Nanobody variants against a Mycobacteriales anti-sigma factor antagonist

The target was an anti-sigma factor antagonist from Mycobacteriales: MTIDNAQPSSLVVLVTRKGSTTVVSVRGVVDLQTAPQLTESIDAVLAENVPTTLIVDLTDVSFLASVGMTVLIEVSRRVADTANFAVVADGPSTKRPMTLMGIDQMITVYTDLDAALAAVPSSGE

The starting binder was this nanobody, numbered sequentially along its chain: EVQLLESGGGEVQPGGSLRLSCAASGFTFSDYNMSWYRQAPGKQREWVSIIFPDGSTQYAESVKGRFTISRDNAKNTLYLQMSSLRAEDTAVYYCARLQSLGGSGSGYGFDVYWGQGTLVTVKP

This is the structural model for those sequences.
């Protein structure tokens, strides 16, 4: 896998850890060119320390291609026995394509990050 | 050209069983996530089940324990074994090829490919 040059399709990933919850915040475009970067970022999170709850926040994603939905399905499968997994998506560029593909039946989807964080099982928080 | 051809639909009594098949061609079948969807009259298409290249599976809650997805990579065929059928299972069932992370089959497209569908009717 190779990023074309110094001017890739724009994808920015920010990882925030709070206790046993990890939030992967994604901005820009998730397509064939950028999906490997998203996968690598999530792989790095899981290789370092598997959280109890993993949230992928797509609030600032302007385009989510089917390959991006495949990344989410694969993450869900990979962590099914070890972490609660949820996605934050609201709007026509993310939630709508996910609903059309049935992703919201496979993966828990919240409409905003605060809702997702409030739903984290509280065994001490 | 990618083709997905479903068969095995028909009429069945409640509690009965059917086995759906989807013959695939035009791509390297074993590289792709394959899925079943269904659409009841007047409703949106809904996801039923997915099977990954490594053989692992996931199911919609409404069919878990009653339906089994499987694949035969040597025959390029996807299956859905349905049992304990109920009236709410009446729908046109579609085979779908989803984009694979490791595949290069649609490296320039972000496509889901759909079959033509096969009708399953569970009679009262």
């Amino acid at each position: 896998m190779t990023i074309d040059n110094a001017q890739p399709s724009s994808l920015v990933v920010l990882v925030t850890r709070k206790g046993s919850t990890t939030v992967v915040s994604v901005r820009g475009v998730v397509d064939l060119q950028t999906a490997p970067q998203l996968t690598e970022s999530i792989d790095a999170v899981l290789a370092e320390n598997v959280p109890t709850t993993l949230i992928v926040d797509l609030t600032d994603v302007s385009f989510l291609a089917s390959v991006g939905m495949t990344v989410l399905i694969e993450v869900s499968r990979r962590v099914a026995d070890t972490a609660n997994f949820a996605v934050v998506a609201d709007g026509p560029s993310t939630k709508r394509p996910m609903t059309l593909m049935g992703i919201d039946q496979m993966i828990t989807v919240y409409t905003d990050l605060d809702a997702a964080l409030a739903a984290v099982p509280s065994s001490g928080e | 050209e990618v083709q997905l051809l479903e068969s095995g639909g028909g009429e069945v009594q409640p509690g009965g069983s059917l086995r759906l098949s989807c013959a695939a061609s035009g791509f390297t079948f074993s590289d792709y996530n394959m899925s079943w969807y269904r659409q009841a009259p007047g409703k949106q298409r809904e996801w039923v089940s997915i099977i990954f290249p490594d053989g692992s599976t996931q199911y919609a809650e409404s069919v878990k324990g009653r339906f089994t997805i499987s694949r035969d990579n040597a025959k390029n065929t996807l299956y859905l074994q349905m049992s304990s059928l109920r009236a709410e299972d009446t729908a046109v069932y579609y085979c779908a090829r989803l984009q694979s992370l490791g595949g290069s089959g649609s490296g320039y497209g972000f496509d889901v490919y759909w079959g033509q569908g096969t009708l399953v009717t569970v009679k009262p």

All structures and changes in binding described here were computed, and none was measured.

The first variant carried N33S, at a CDR1 asparagine that hydrogen-bonded to target E74. The complex was predicted to bind less tightly than the starting design, which remained the baseline. The variant could not be placed reliably on the target, but serine may have been too short to reach the helix bearing E74.

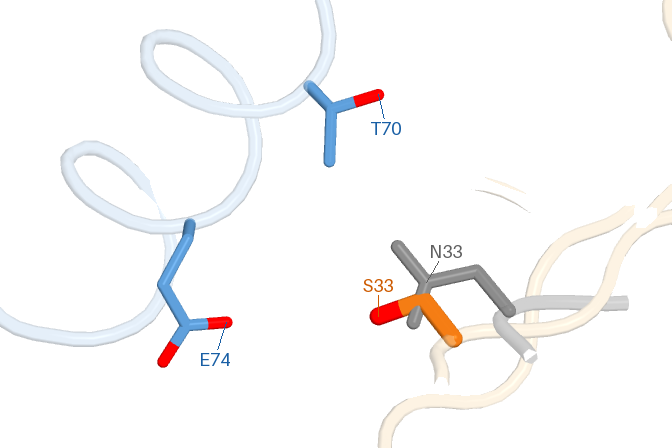
N33S beside target T70 and E74, with the old side chain in gray, the new one in orange and target residues in blue. These views use one predicted model apiece and draw its polar contacts as dashes; a bond that most other predictions lack is treated as absent in the text.

S100H and L101N were made together in CDR3, where S100 grazed target T70 and L101 lay against T70, V71 and E74. With both applied, binding was presumably reduced. No dependable structure emerged. Replacing leucine with a polar amide may have cost hydrophobic contact, although the histidine could also have contributed.

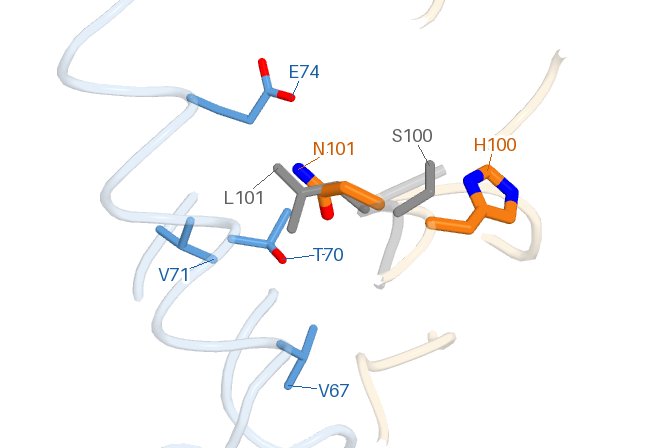
S100H and L101N, overlaid on the baseline pose, with target V67, T70, V71 and E74.

Q99P replaced a CDR3 glutamine that touched target V67 and hydrogen-bonded through its backbone to T70. The prediction was a gain in binding, and the variant became the baseline. Proline kept the backbone bond and rested against target S66, while binder L101 lost contact with target E74. The ring probably restrained the loop in a shape suited to binding.

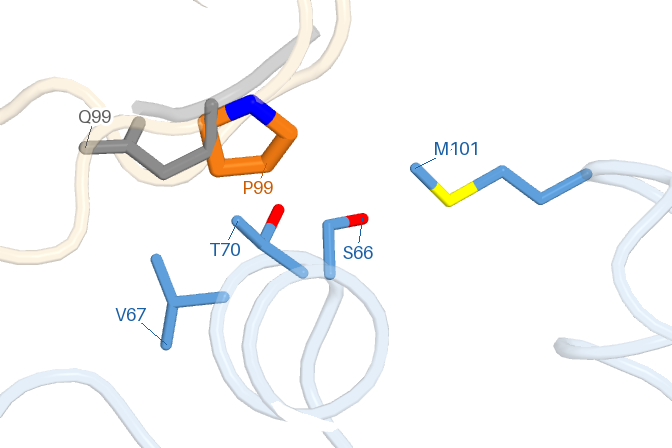
Q99P with target S66, V67, T70 and M101.

N33R and P99V changed both that proline, next to target S66 and T70, and the asparagine bonded to target E74. With the pair introduced, predicted affinity fell sharply, and the binding geometry was uncertain. Arginine might have been expected to pair with E74, but its bulk, the loss of proline's rigidity, or both may have outweighed any attraction.

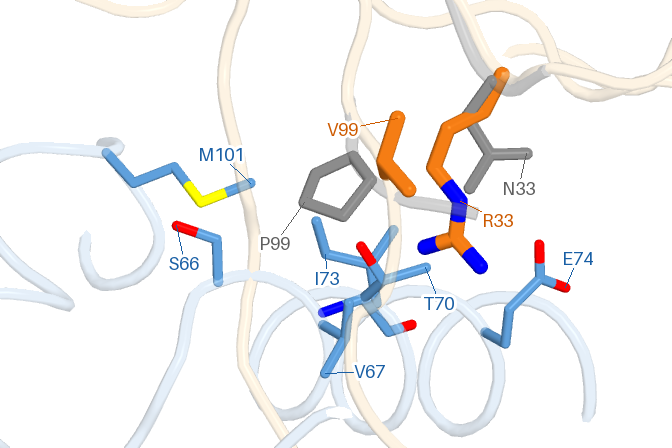
N33R and P99V, overlaid on the baseline pose, with target S66, V67, T70, I73, E74 and M101.

L98G removed a CDR3 side chain that leaned on target M101. The modelled complex bound far less tightly than the baseline. Although no trustworthy pose was available, glycine would be expected both to leave a hydrophobic gap and to loosen the base of the loop.

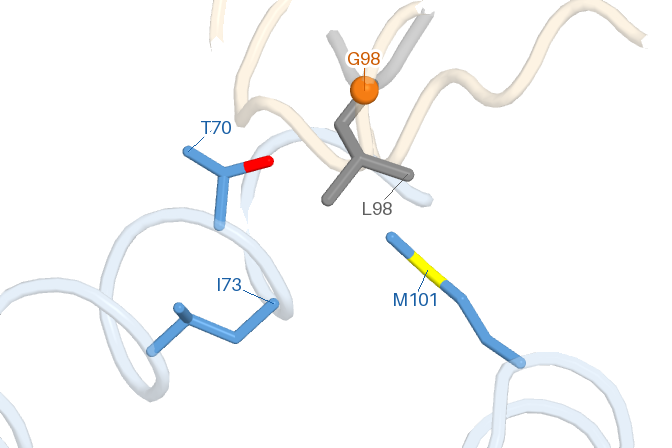
L98G, overlaid on the baseline pose, with target T70, I73 and M101.

F110V shortened a CDR3 residue in contact with target L32. With it applied, binding was presumably maintained, and the baseline kept F110. Valine reached both L32 and V67 of the target, suggesting that an aromatic ring was unnecessary here.

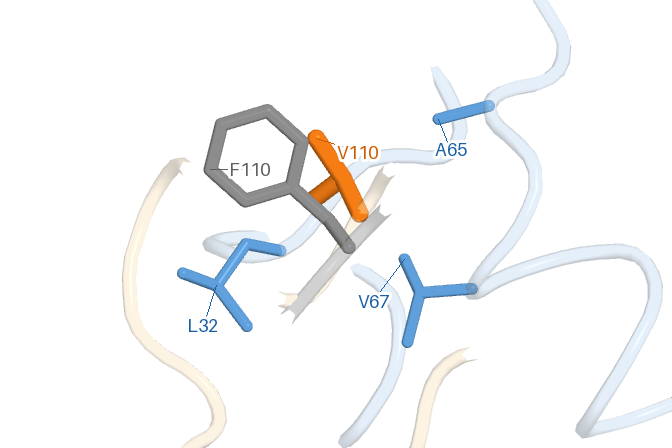
F110V with target L32, A65 and V67.

N33L exchanged the CDR1 amide bonded to target E74 for a nonpolar group of similar size. The computed result was a gain, and L33 was carried forward. Leucine packed against target I73, and binder L101 reached target P36, while binder W47 lost its backbone bond to target Q105 and binder F52 left target E74. Covering I73 was apparently worth more than the original hydrogen bond.

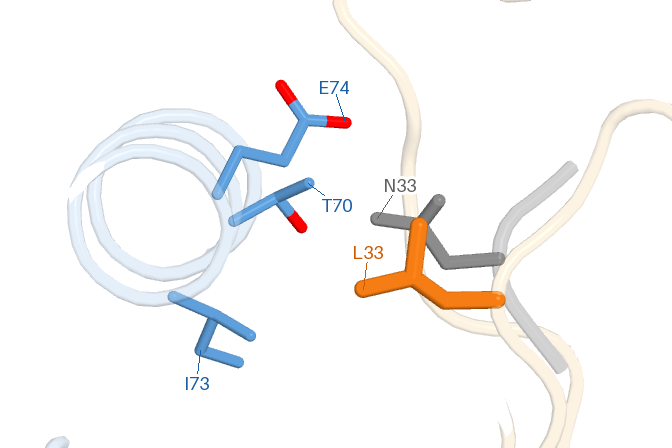
N33L with target T70, I73 and E74.

P99N replaced the proline, which now touched target S66 and V67 and still bonded to T70. With it introduced, predicted affinity fell steeply. Asparagine retained the V67 and T70 interactions and hydrogen-bonded to S66. Elsewhere, binder F52 regained target E74, but binder L101 lost target P36 and V67. The new bond probably could not compensate for a more flexible loop and poorer packing.

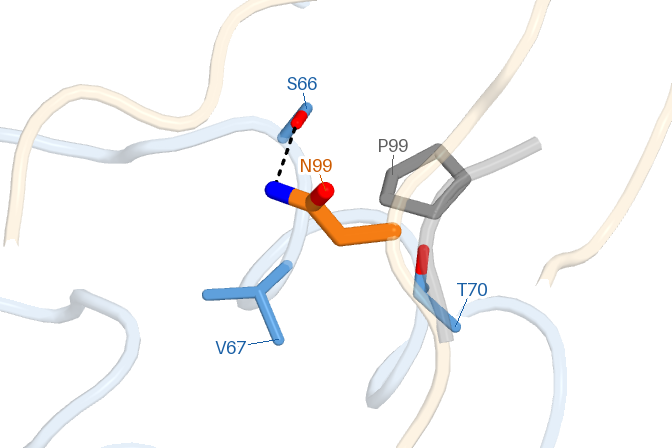
P99N with target S66, V67 and T70.

L98F and F110G altered CDR3 residues that touched target M101 and L32, respectively. The complex was predicted to bind far more tightly than the baseline, and both substitutions were kept. F98 settled against target I73, G110 formed a backbone-to-backbone hydrogen bond with target V67, and the binder's framework W114 met target M101. The larger ring may have filled the hydrophobic interface while glycine let the loop approach, but this variant did not separate their effects.

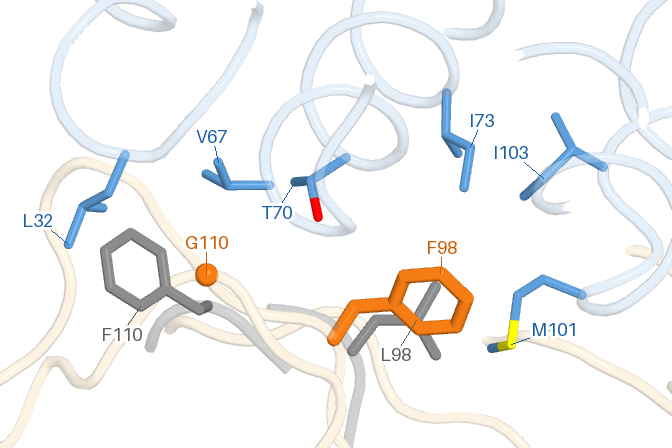
L98F and F110G with target L32, V67, T70, I73, M101 and I103.

G110F and V112Y placed aromatic rings at the glycine bonded to target V67 and at a CDR3 valine resting on target M101. With both applied, binding was presumably much reduced. F110 lost the backbone bond and found no lasting contact, whereas Y112 touched target S66 and M101. Either ring, or the two together, may have crowded the loop away from V67.

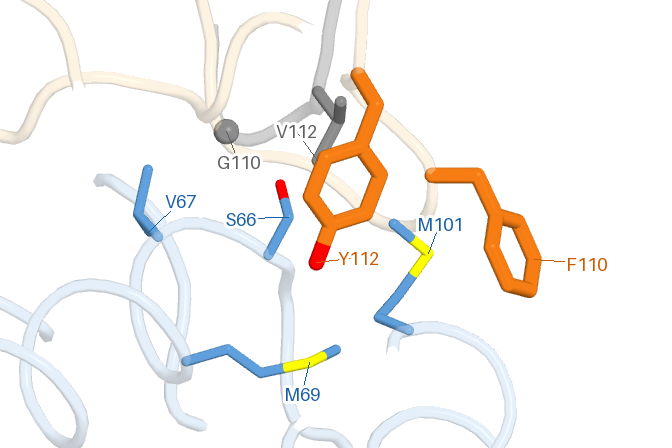
G110F and V112Y with target S66, V67, M69 and M101.

G110Q changed only the glycine bonded to target V67. The prediction was essentially no change, so G110 stayed. Glutamine touched target L32, A65 and V67, hydrogen-bonded to the L32 backbone, and made main-chain bonds with S66 and V67. These additions brought no evident benefit, perhaps because ordering and desolvating a long polar side chain offset them.

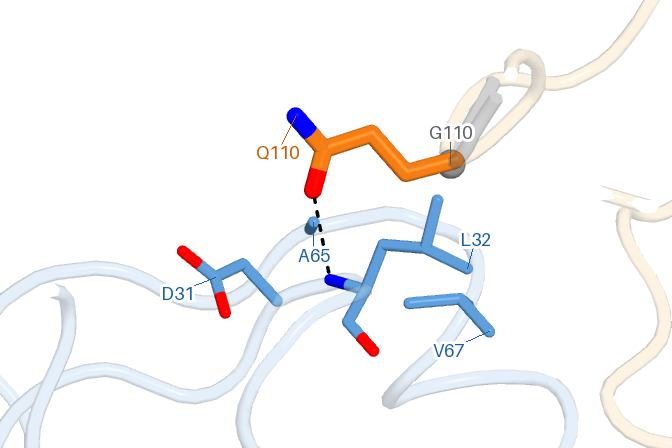
G110Q with target D31, L32, A65 and V67.

I50P and V112A replaced a CDR2 isoleucine lying on target I73 and M106 and the valine on target M101. With these introduced, modelled affinity dropped greatly. P50 kept M106 but lost I73, while A112 still touched M101. Binder W47 shifted from target Q105 to I73 and I103, the backbone of binder R45 bonded to Q105, and binder L101 lost target V67. Proline may have distorted its strand and shifted the interface, although the smaller alanine could have shared responsibility.

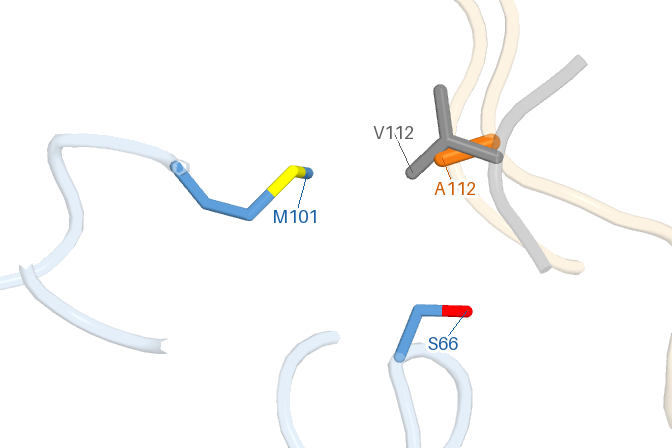
V112A with target S66 and M101.

S56G removed a CDR2 hydroxyl that hydrogen-bonded to target R77. The complex was expected to bind about as tightly as the baseline, which was retained. Glycine only brushed R77. The serine's bond seemed dispensable, possibly because binder D54 already held that arginine in a salt bridge.

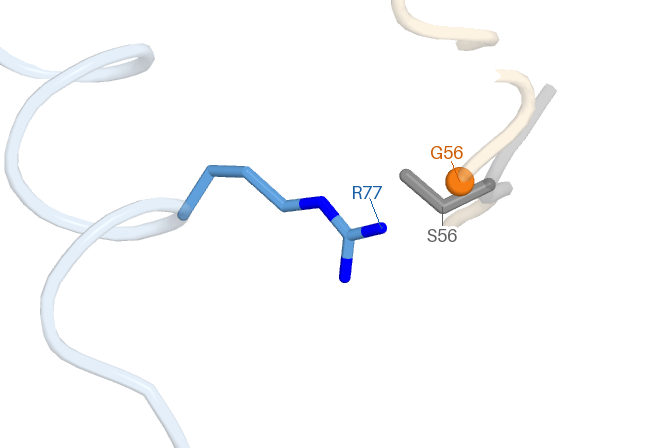
S56G with target R77.

G110A added a methyl group to the glycine bonded to target V67. With it applied, binding was presumably maintained, and the baseline again kept glycine. Alanine made main-chain bonds with target S66 and V67, so the close approach did not appear to require glycine's special flexibility.

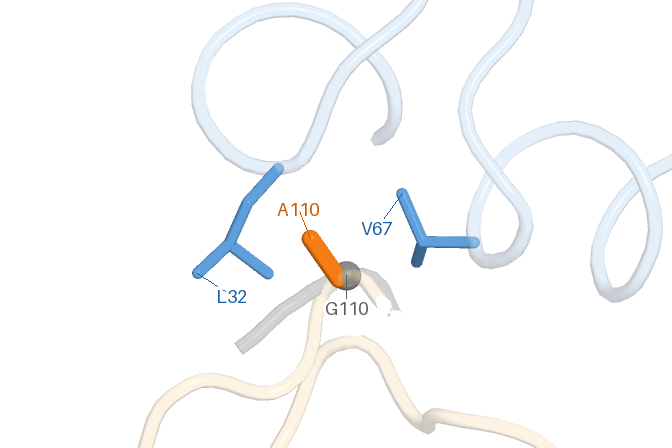
G110A with target L32 and V67.

P99L and G109S changed the proline contacting target S66, V67 and T70 and a CDR3 glycine that scarcely reached target L32. The computed result was a large loss. L99 preserved the V67 contact and the T70 bond but left S66, and S109 made no persistent contact. Removal of the proline was a plausible cause, given P99N, but an effect of the serine could not be excluded.

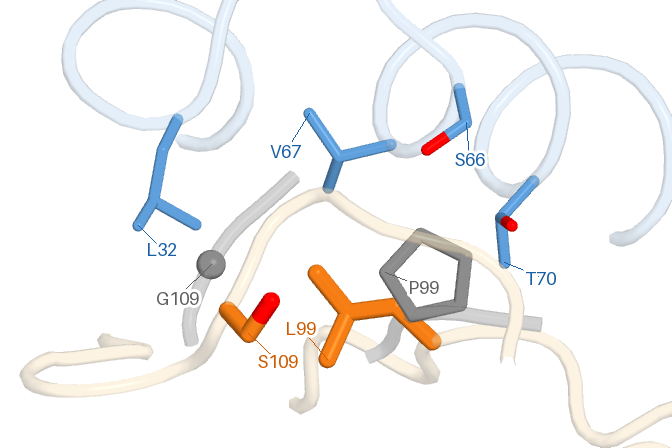
P99L and G109S with target L32, S66, V67 and T70.

I50F and G109N enlarged the isoleucine on target I73 and M106 and the same glycine near target L32. With both introduced, predicted affinity fell. F50 kept both partners, N109 had no stable one, and binder F52 gained target E74. The contacts did not explain the decline, which might have reflected crowding at position 50 or loop strain at 109.

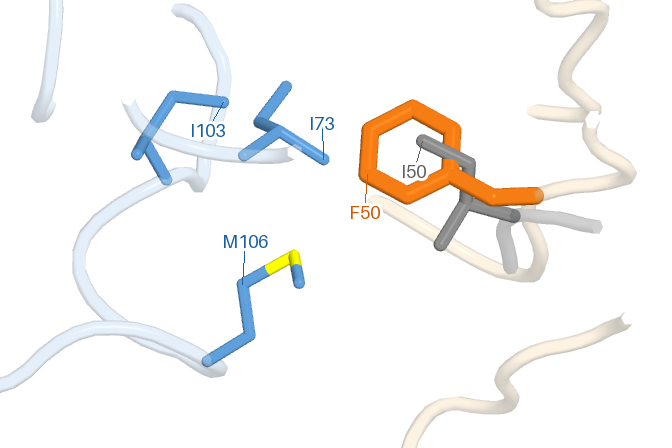
I50F with target I73, I103 and M106.

F98I replaced the CDR3 ring lying against target I73 with a branched aliphatic side chain. The modelled complex bound much less tightly than the baseline. I98 touched target M101 instead of I73, as leucine had, while binder I50 lost target M106 and binder W114 lost M101. Phenylalanine therefore seemed both to reach I73 and to support neighbouring packing, consistent with a substantial role in the earlier gain from L98F and F110G.

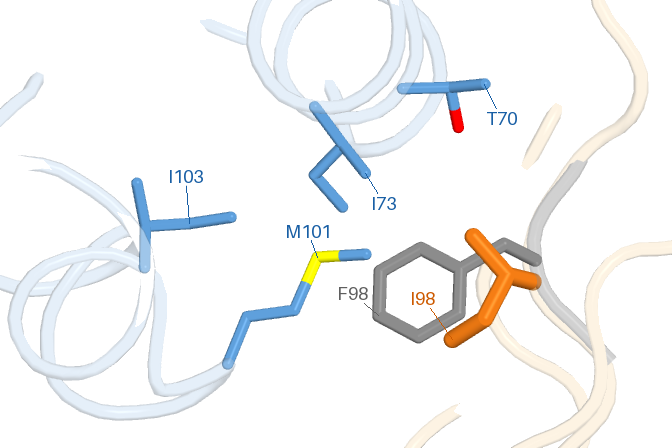
F98I with target T70, I73, M101 and I103.

The best design overall carried N33L, L98F, Q99P and F110G, and was predicted, with a confidently modelled interface, to bind far better than the start: EVQLLESGGGEVQPGGSLRLSCAASGFTFSDYLMSWYRQAPGKQREWVSIIFPDGSTQYAESVKGRFTISRDNAKNTLYLQMSSLRAEDTAVYYCARFPSLGGSGSGYGGDVYWGQGTLVTVKP

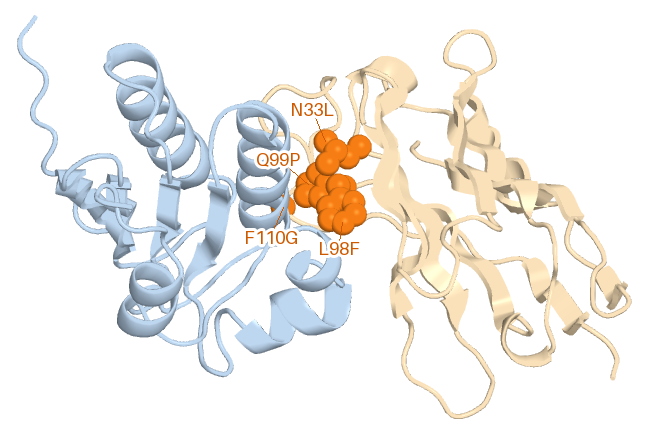
The final complex, with the target in pale blue, the binder in pale orange and side chains that differ from the start as orange spheres.

Taken together, the predictions favored hydrophobic coverage of target I73, M101 and M106. In the binder, this meant leucine at 33, an aromatic ring at 98, and the retained I50, F52 and V112, supported by framework Y37, W47 and W114. Proline was preferred at 99, against target S66 and V67, while binder L101 covered target A35, P36 and V67. Polar anchors ran from binder D54 to target R77, from binder Y37 to the target M101 backbone, and from the binder backbone at 99 and 110 to target T70 and V67. Position 110 accepted glycine, alanine or glutamine about equally, and 56 did not need its hydroxyl.

The predictions disfavored serine at 33, smaller side chains at 98 and every replacement of P99. Proline or phenylalanine at 50, alanine or tyrosine at 112, arginine at 33, and the substitutions at 100, 101 and 109 also accompanied losses, though only in pairs that left individual effects unresolved. Additional hydrogen bonds did not reliably improve predicted binding, which appeared to depend more on well-fitted nonpolar side chains and a restrained CDR3.